# Nanobody design against a bacterial biotin carboxyl carrier protein

The target is the biotin carboxyl carrier protein of bacterial acetyl-CoA carboxylase, which shuttles biotin between the enzyme's active sites. The binding site spans strands and loops, mixing prolines and aromatic rings with charged side chains and exposed backbone.

Target sequence: MDIRKIKKLIEMLEASGIAELEITEGEESVRISRYGQTPPMPAMPYPPQAYNLAPPPAASAPAAEAAPASKPAPDGKIIRSPMVGTFYNAPAPDADPFVKLGDDIKAGDTVCIIEAMKMFNRIEADFGGKIVEILVENGQPVEYDEPLFVVK

Starting binder, a 121-residue nanobody: QVQLQESGGGLVQAGGSLRLSCAASGRISVVYLMGWYRQAPGKERELVATINSYGNTDYADSVRGRFTIARDNAKNTVYLQMNSLNPEDTAVYYCNAAAWDSSSRTFDEYWGQGTQVTVSS

Here is the predicted structure of the unmutated complex.
């Protein structure tokens, strides 16, 4: 395990806001944690009580009403941003987009670029299918894990 | 296929300057990233400088402030202006490019044959 790789992992951990990172390489593993135990605890299953809690004040207009609890999961797979940054849909400012609505893609296809800290990161699809929705626009800021594309 | 043609290498005295050029030709839709690597005898090939289609540049620490990378997108050509050269800069300099292939939806990587730069003391 190279100390330079470990240092880079620590920097990525700090930049991404992740509380814990563990990497296994062959028979070696490195675990880096900013807070020891993970608070909050992401793996805890809880009863479905999102609808009974700090009650929606006037359950009229807020998120509780705008079909949020009843919106079905999208029919398909979602390509999400691996980082905070700015979404770009093309390999150059004047070029055609990487993908368009209705395009068939394969795992390994480049679908967008996310610019973070003046670095342009190419985002590849992990799976294949047809682009049925594009959820962001060129130049739009995106957050970690923000949905970008819906693929069926 | 893309072909990369380097030029501009040669022999120069320490403190001198050279300008390398690398032109991409062939069947290309968009060249996203172009750059220069170098390999001195007995050493591994190392990054010198890159520039992407959005104009962002990156430099190795050993050349920052002395070398300047620029590109002419209309000609698909990248330039490396090398100033204040010292003997440690002696190496074969290789052009590198990543070109977008819309049919495969991937980036393909290409390398030039290299051009020798020799800096005498």
């Amino acid at each position: 395990m190279d100390i330079r790789k470990i240092k880079k992992l620590i920097e990525m951990l700090e930049a991404s806001g992740i509380a814990e990172l563990e990497i296994t390489e062959g028979e070696e593993s490195v675990r880096i944690s900013r807070y020891g135990q993970t608070p909050p605890m992401p793996a805890m299953p809880y009863p479905p009580q999102a609808y009974n809690l700090a009650p929606p004040p006037a359950a009229s207009a807020p998120a509780a009403e705008a079909a949020p609890a009843s919106k079905p999961a999208p029919d398909g797979k979602i390509i999400r941003s691996p980082m905070v940054g700015t979404f770009y849909n093309a390999p150059a400012p004047d070029a055609d987009p990487f993908v368009k609505l209705g395009d068939d893609i394969k795992a390994g296809d480049t679908v967008c670029i996310i610019e973070a800290m003046k670095m342009f990161n190419r985002i590849e699809a992990d799976f294949g299918g047809k682009i049925v929705e594009i959820l962001v626009e060129n130049g739009q800021p995106v957050e970690y894990d923000e949905p970008l594309f819906v693929v069926k | 296929q893309v072909q990369l043609q380097e030029s501009g290498g040669g022999l120069v005295q320490a403190g001198g300057s050279l300008r390398l050029s690398c032109a991409a030709s062939g069947r290309i839709s968009v060249v996203y990233l172009m750059g220069w690597y170098r390999q001195a005898p007995g050493k591994e090939r190392e990054l010198v400088a890159t520039i992407n289609s959005y104009g962002n540049t990156d430099y190795a620490d050993s050349v920052r402030g002395r070398f300047t990378i620029a590109r002419d997108n209309a000609k698909n050509t990248v330039y490396l202006q090398m100033n204040s050269l010292n003997p440690e800069d002696t190496a074969v300099y290789y052009c590198n490019a990543a070109a977008w292939d819309s049919s495969s939806r991937t980036f393909d990587e290409y390398w030039g044959q290299g051009t020798q730069v020799t800096v005498s003391s």

Numbering runs sequentially along each chain, with no antibody scheme. Every structure and outcome here is predicted; nothing comes from a binding measurement. Each candidate carries mutations in the binder and is compared with the current lead, initially the starting nanobody.

## 1. N52->R

If N52->R is engineered into this binder, the target is predicted to find it an essentially unchanged partner. The CDR2 asparagine only grazes target F120, whereas arginine forms a salt bridge with target E115 and hydrogen bonds to the backbone of target A116 and M119. The cost of desolvating and ordering a long side chain may offset these gains. We keep the starting design.

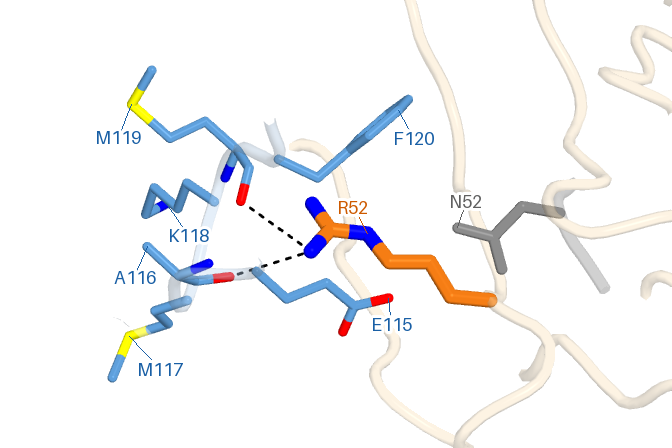
N52->R, with the old side chain gray, the new one orange and target residues, including E115, A116, M119 and F120, blue. Dashes in these pictures mark polar contacts in a single prediction; the text goes by what most predictions agree on, which may be fewer bonds.

## 2. Y54->F + R105->T + F107->V

For Y54->F + R105->T + F107->V, predicted affinity falls sharply. In CDR2, Y54 lies against target Y88, P91 to P93 and F120. In CDR3, R105 pairs with target D103 and D109, while F107 rests on target F98, T110 and R122. Removing a hydroxyl, a charge and a ring together leaves no reliable complex, and we cannot apportion the blame.

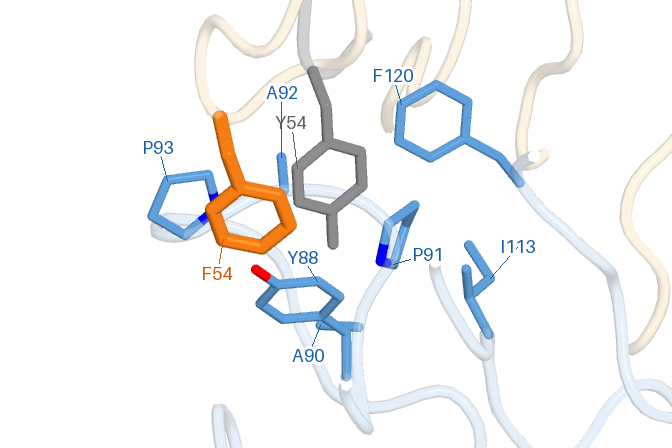
Y54->F beside target Y88, A90 to P93 and F120.

## 3. A98->L

The modeled complex suggests that A98->L tightens binding relative to the current lead. Both side chains at this CDR3 position only brush target R122, so the contacts do not explain the gain. Leucine may fill some space or steady the loop. It is carried forward.

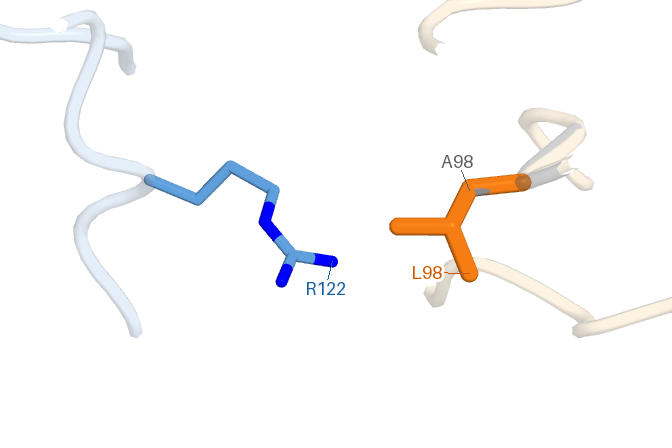
A98->L near target R122, with the old binder laid onto the new pose.

## 4. S53->D + R105->S

S53->D + R105->S is expected to make a much looser binder than the current lead. Binder S53 hydrogen bonds to the backbone of target P91, where a carboxylate would probably be a poor partner. Serine at 105 cannot reproduce the salt bridges to target D103 and D109. Either change could explain why the candidate cannot be placed convincingly.

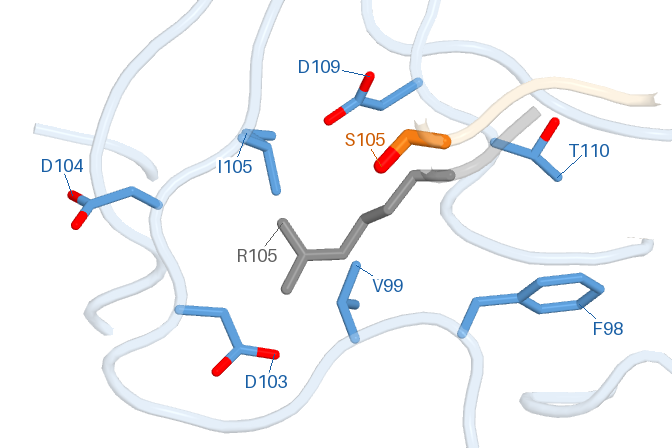
R105->S on the earlier design's pose, near target D103, D104, D109 and T110.

## 5. S53->T

The S53->T substitution enhances predicted affinity. Threonine preserves the hydrogen bond to the backbone of target P91 and the contact with target A92. The pose shifts, and Y32 in the binder's CDR1 now meets target P91, so the extra methyl may encourage a better seating. This becomes the current lead.

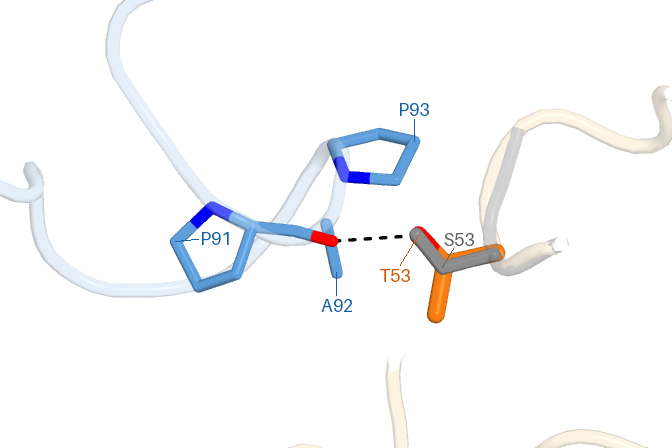
S53->T beside target P91, A92 and P93, with the old binder laid onto the new pose.

## 6. T53->L

With T53->L in place, the binder is predicted to fall far short of the current lead. Leucine has no hydroxyl to offer the backbone of target P91, and it is probably too bulky to sit so close to target A92. No dependable binding geometry emerges, and threonine stays.

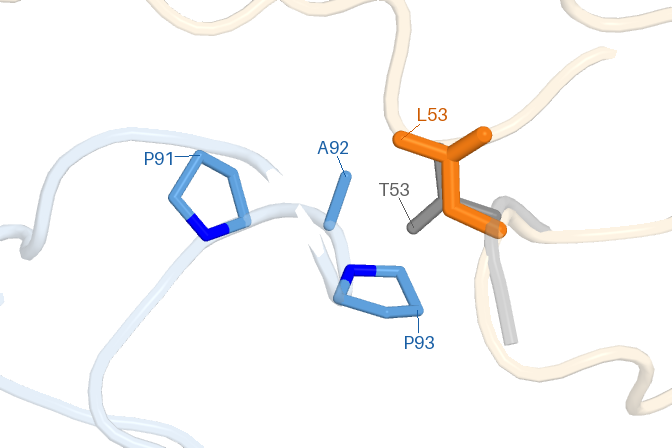
T53->L on the earlier design's pose, beside target P91 to P93.

## 7. R105->P

If R105->P is introduced, the target should find the binder a far looser partner, according to the prediction. Arginine bridges to target D103 and D109 and hydrogen bonds to the backbone of target D104, while its own main chain pairs with that of target T110. Proline lacks both the charge and a backbone NH, and may also distort CDR3. The complex loses any well-defined arrangement.

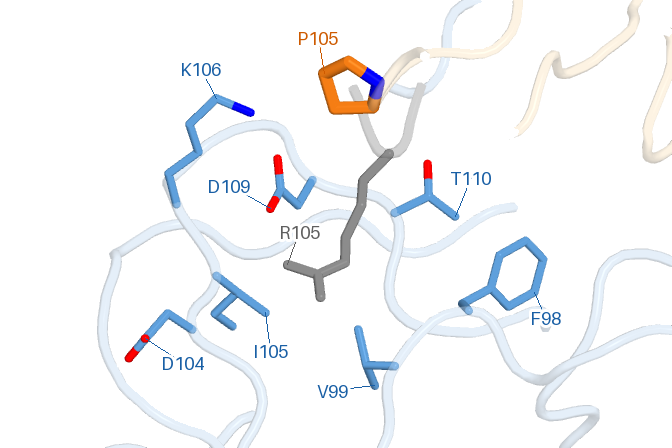
R105->P on the earlier design's pose, near target V99, D104, D109 and T110.

## 8. N52->P

For N52->P, computed affinity is much worse. The asparagine makes only a glancing contact with target F120, too little to explain why the binder no longer docks reliably. More likely, proline disturbs the CDR2 backbone that presents T53 and Y54.

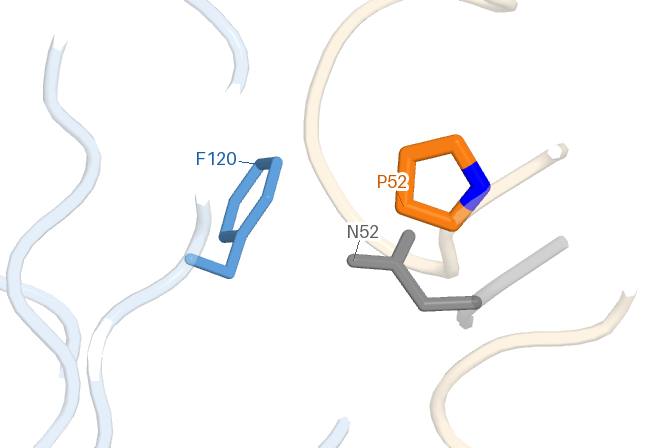
N52->P next to target F120.

## 9. Y54->L

Modeling suggests that Y54->L greatly loosens binding compared with the current lead. Tyrosine spreads across target Y88, P91 to P93 and F120, and hydrogen bonds to the backbone of target A90. Leucine offers neither a flat ring, which suits proline surfaces, nor a polar tip, and that may be why it finds no convincing fit.

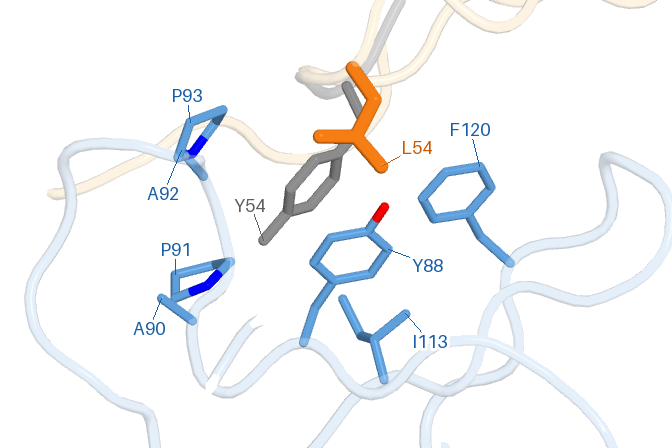
Y54->L on the earlier design's pose, among target Y88, A90 to P93 and F120.

## 10. D58->S

D58->S is predicted to give a looser binder than the current lead. This CDR2 aspartate has no persistent target contact, and serine merely skims target K118. The pose moves, however: binder N56 gains a hydrogen bond to target E115, while binder Y54 loses contact with target P91 and F120. Perhaps attraction between aspartate and lysine helps orient the loop. D58 stays.

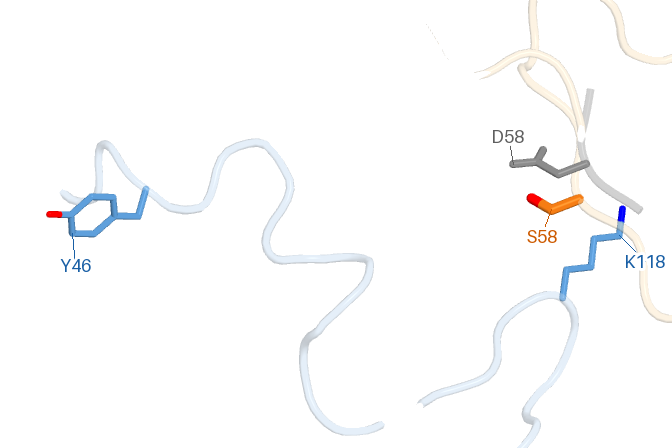
D58->S with target Y46 and K118.

## 11. N52->R + S104->R

The double substitution N52->R + S104->R enhances computed affinity. Binder R52 lies against target F120, forms a salt bridge with target E115 and hydrogen bonds to the backbone of target M117 and M119. In CDR3, R104 only brushes target D109, though its charge may suit that acidic patch. As the pose shifts, binder Y32 hydrogen bonds to target E115, and target F120 gains binder L33 while losing binder Y54 and N56.

N52->R alone was neutral in the starting design, so the gain could reflect R104, the pairing or the changed background. Both mutations are carried forward.

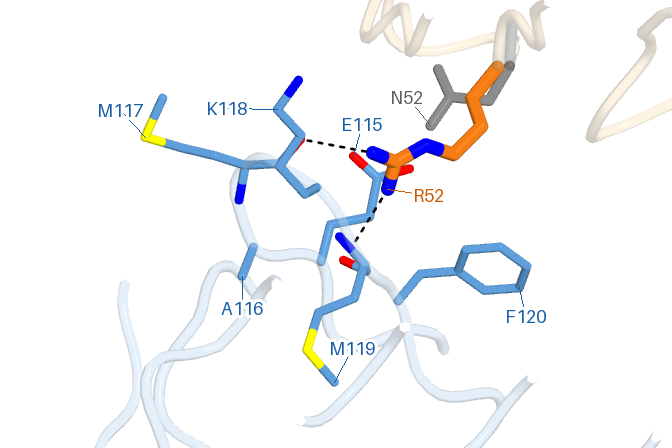
N52->R along target E115 to F120, with the old binder laid onto the new pose.

## 12. L98->H + T106->K + F107->L

With L98->H + T106->K + F107->L in place, the binder roughly matches the current lead in predicted affinity. These CDR3 changes shift the pose and trade contacts. H98 keeps target F120, which L98 has by now reached, but loses target R122. K106 adds a hydrogen bond to the backbone of target G108. L107 gives up target F98, while its main chain bonds to target T110 and R122. Gains and losses appear to cancel, and none of the mutations is adopted here.

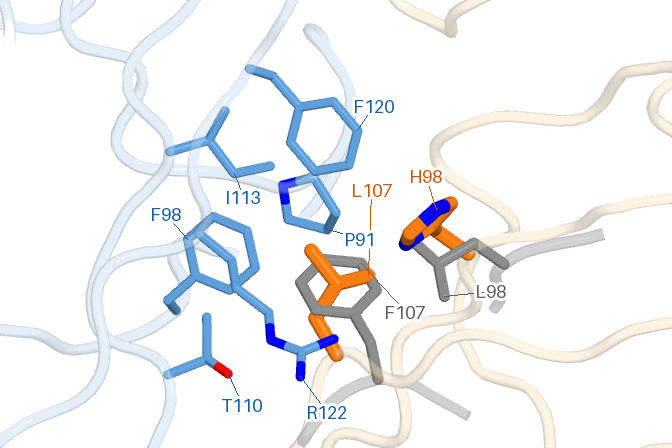
F107->L and L98->H among target F98, T110, I113, F120 and R122.

## 13. Y54->N

If Y54->N is built in, the target is expected to find a much looser partner. In the current lead, tyrosine contacts target Y88, P91 to P93 and E115, and hydrogen bonds to the backbone of target A90 and A92. Asparagine can hydrogen bond too, but gives no trustworthy complex. Together with the leucine result, this suggests that the ring's reach and breadth matter.

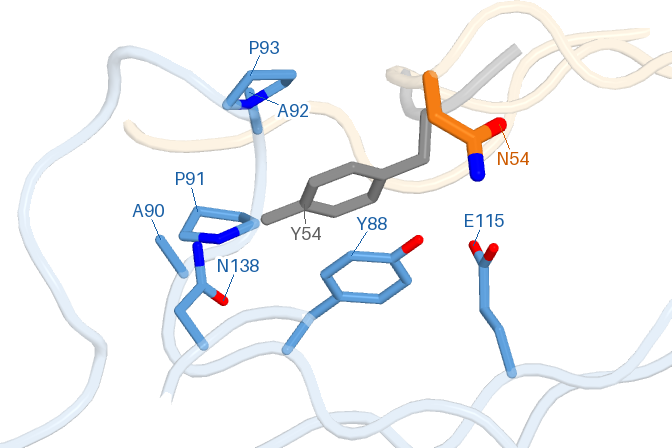
Y54->N on the earlier design's pose, near target Y88, A90 to P93 and E115.

## 14. R52->Y

For R52->Y, predicted affinity drops steeply. Tyrosine forfeits the salt bridge to target E115 and is unlikely to reproduce the bonds to the backbone of target M117 and M119. The binder's placement becomes uncertain. Since neutral asparagine was tolerated earlier, a poorly fitting rigid ring probably adds to the loss of charge.

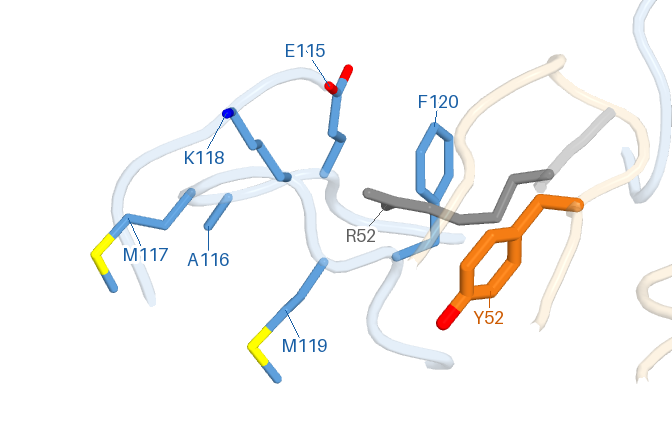
R52->Y alongside target E115 to F120.

## 15. L33->Q + L98->H

The modeling suggests that L33->Q + L98->H loosens binding greatly versus the current lead. Both leucines, from CDR1 and CDR3, touch target F120, and L98 also meets target R122. Polar replacements may deprive that phenyl ring of its nonpolar cover, and no clear docking results. H98 was tolerated in candidate 12, which casts suspicion on Q33 or the combination without proving either.

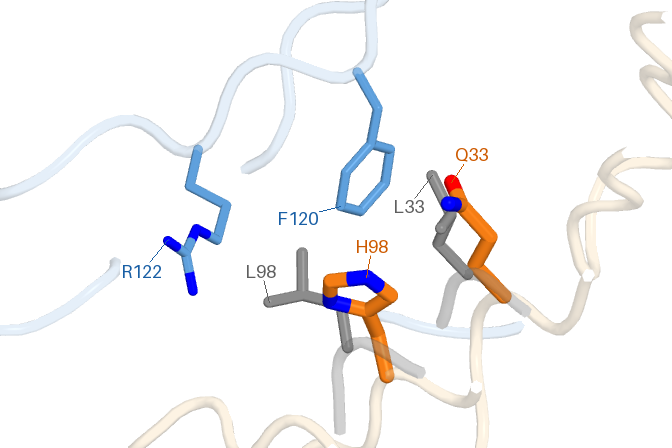
L98->H and L33->Q near target F120 and R122.

## 16. R52->K + W100->Y + F107->P

R52->K + W100->Y + F107->P is predicted to make a far looser binder than the current lead. Lysine keeps the charge facing target E115 but has fewer hydrogen-bond donors. Tyrosine shrinks the CDR3 ring lying on target P91, F98 and T110, and proline removes another ring from target F98 while constraining the backbone. The modeled placement is unreliable, and the effects cannot be separated.

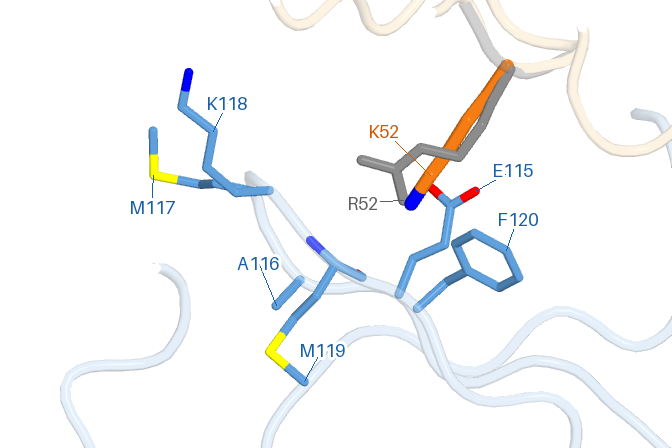
R52->K on the earlier design's pose, beside target E115 to F120.

## 17. T53->S + W100->Y + T106->K

The triple substitution T53->S + W100->Y + T106->K enhances predicted affinity. S53 retains the hydrogen bond to the backbone of target P91. Y100 still covers target P91 and F98, though not T110, and K106 bonds to the backbone of target G108. Among other adjustments, the main chain of binder R105 gains a bond to target T110, while binder R52 loses its bond to target M119. No single mutation can claim the credit, and all are carried forward.

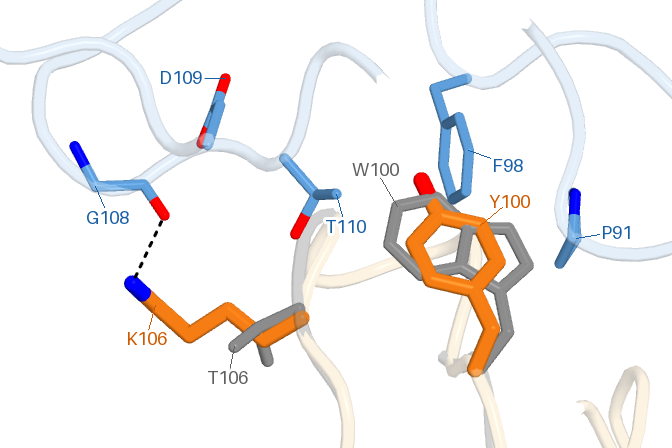
W100->Y and T106->K with target P91, F98 and G108 to T110.

## 18. Y32->F + R52->K

With Y32->F + R52->K in place, the binder is predicted to underperform the current lead by a wide margin. Both new side chains still touch target F120, but both let go of target E115. The hydrogen bond from Y32 disappears, as do R52's salt bridge and its bonds to the backbone of target A116 and M117. Binder L33 and Y54 lose contacts too. Together, these conservative-looking mutations seem to dismantle a polar network, and neither is kept.

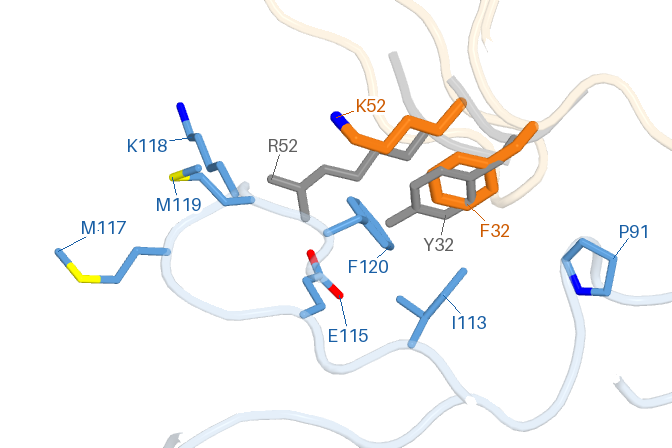
R52->K and Y32->F near target I113, E115, M117 and F120.

## What this target wants from a binder

Candidate 17 is the best design overall, predicted to be far better than the start. It carries N52->R + A98->L + W100->Y + S104->R + T106->K, with position 53 back at serine.

Final sequence: QVQLQESGGGLVQAGGSLRLSCAASGRISVVYLMGWYRQAPGKERELVATIRSYGNTDYADSVRGRFTIARDNAKNTVYLQMNSLNPEDTAVYYCNALAYDSSRRKFDEYWGQGTQVTVSS

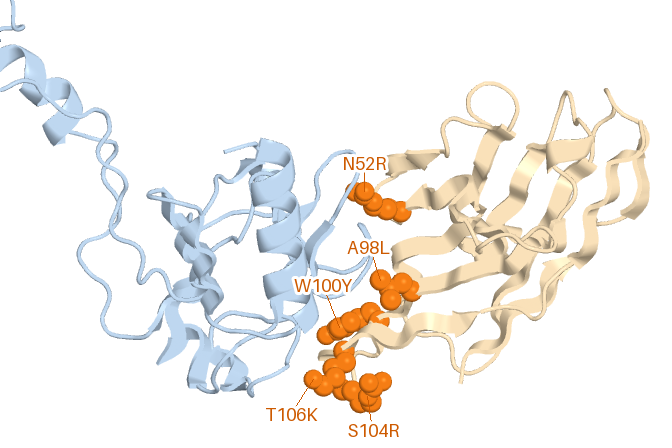
The final complex, with the target pale blue, the binder pale orange and side chains that differ from the start as orange spheres.

Against the target's A90 to P93 loop, the predictions favor tyrosine at binder position 54 and a small hydroxyl side chain, serine or threonine, at 53. They favor arginine at binder 105 to engage target D103 and D109, with a main chain free to pair with target T110. Around target E115, they favor binder R52 together with Y32. Binder D58 is also worth keeping: it ends up in a salt bridge with target K118, although framework R64 puts a like charge nearby.

The favored design also covers the target's exposed rings, with binder L33 and L98 on target F120, and aromatics at binder 100 and 107 on target F98. Basic residues at binder 104 and 106 accompany predicted gains, but neither is tested alone.

The predictions argue against proline at binder 52 or 105, tyrosine at 52, leucine at 53, and leucine or asparagine at 54. They also disfavor making 33 and 98 polar together, or removing both the hydroxyl at 32 and the guanidinium at 52.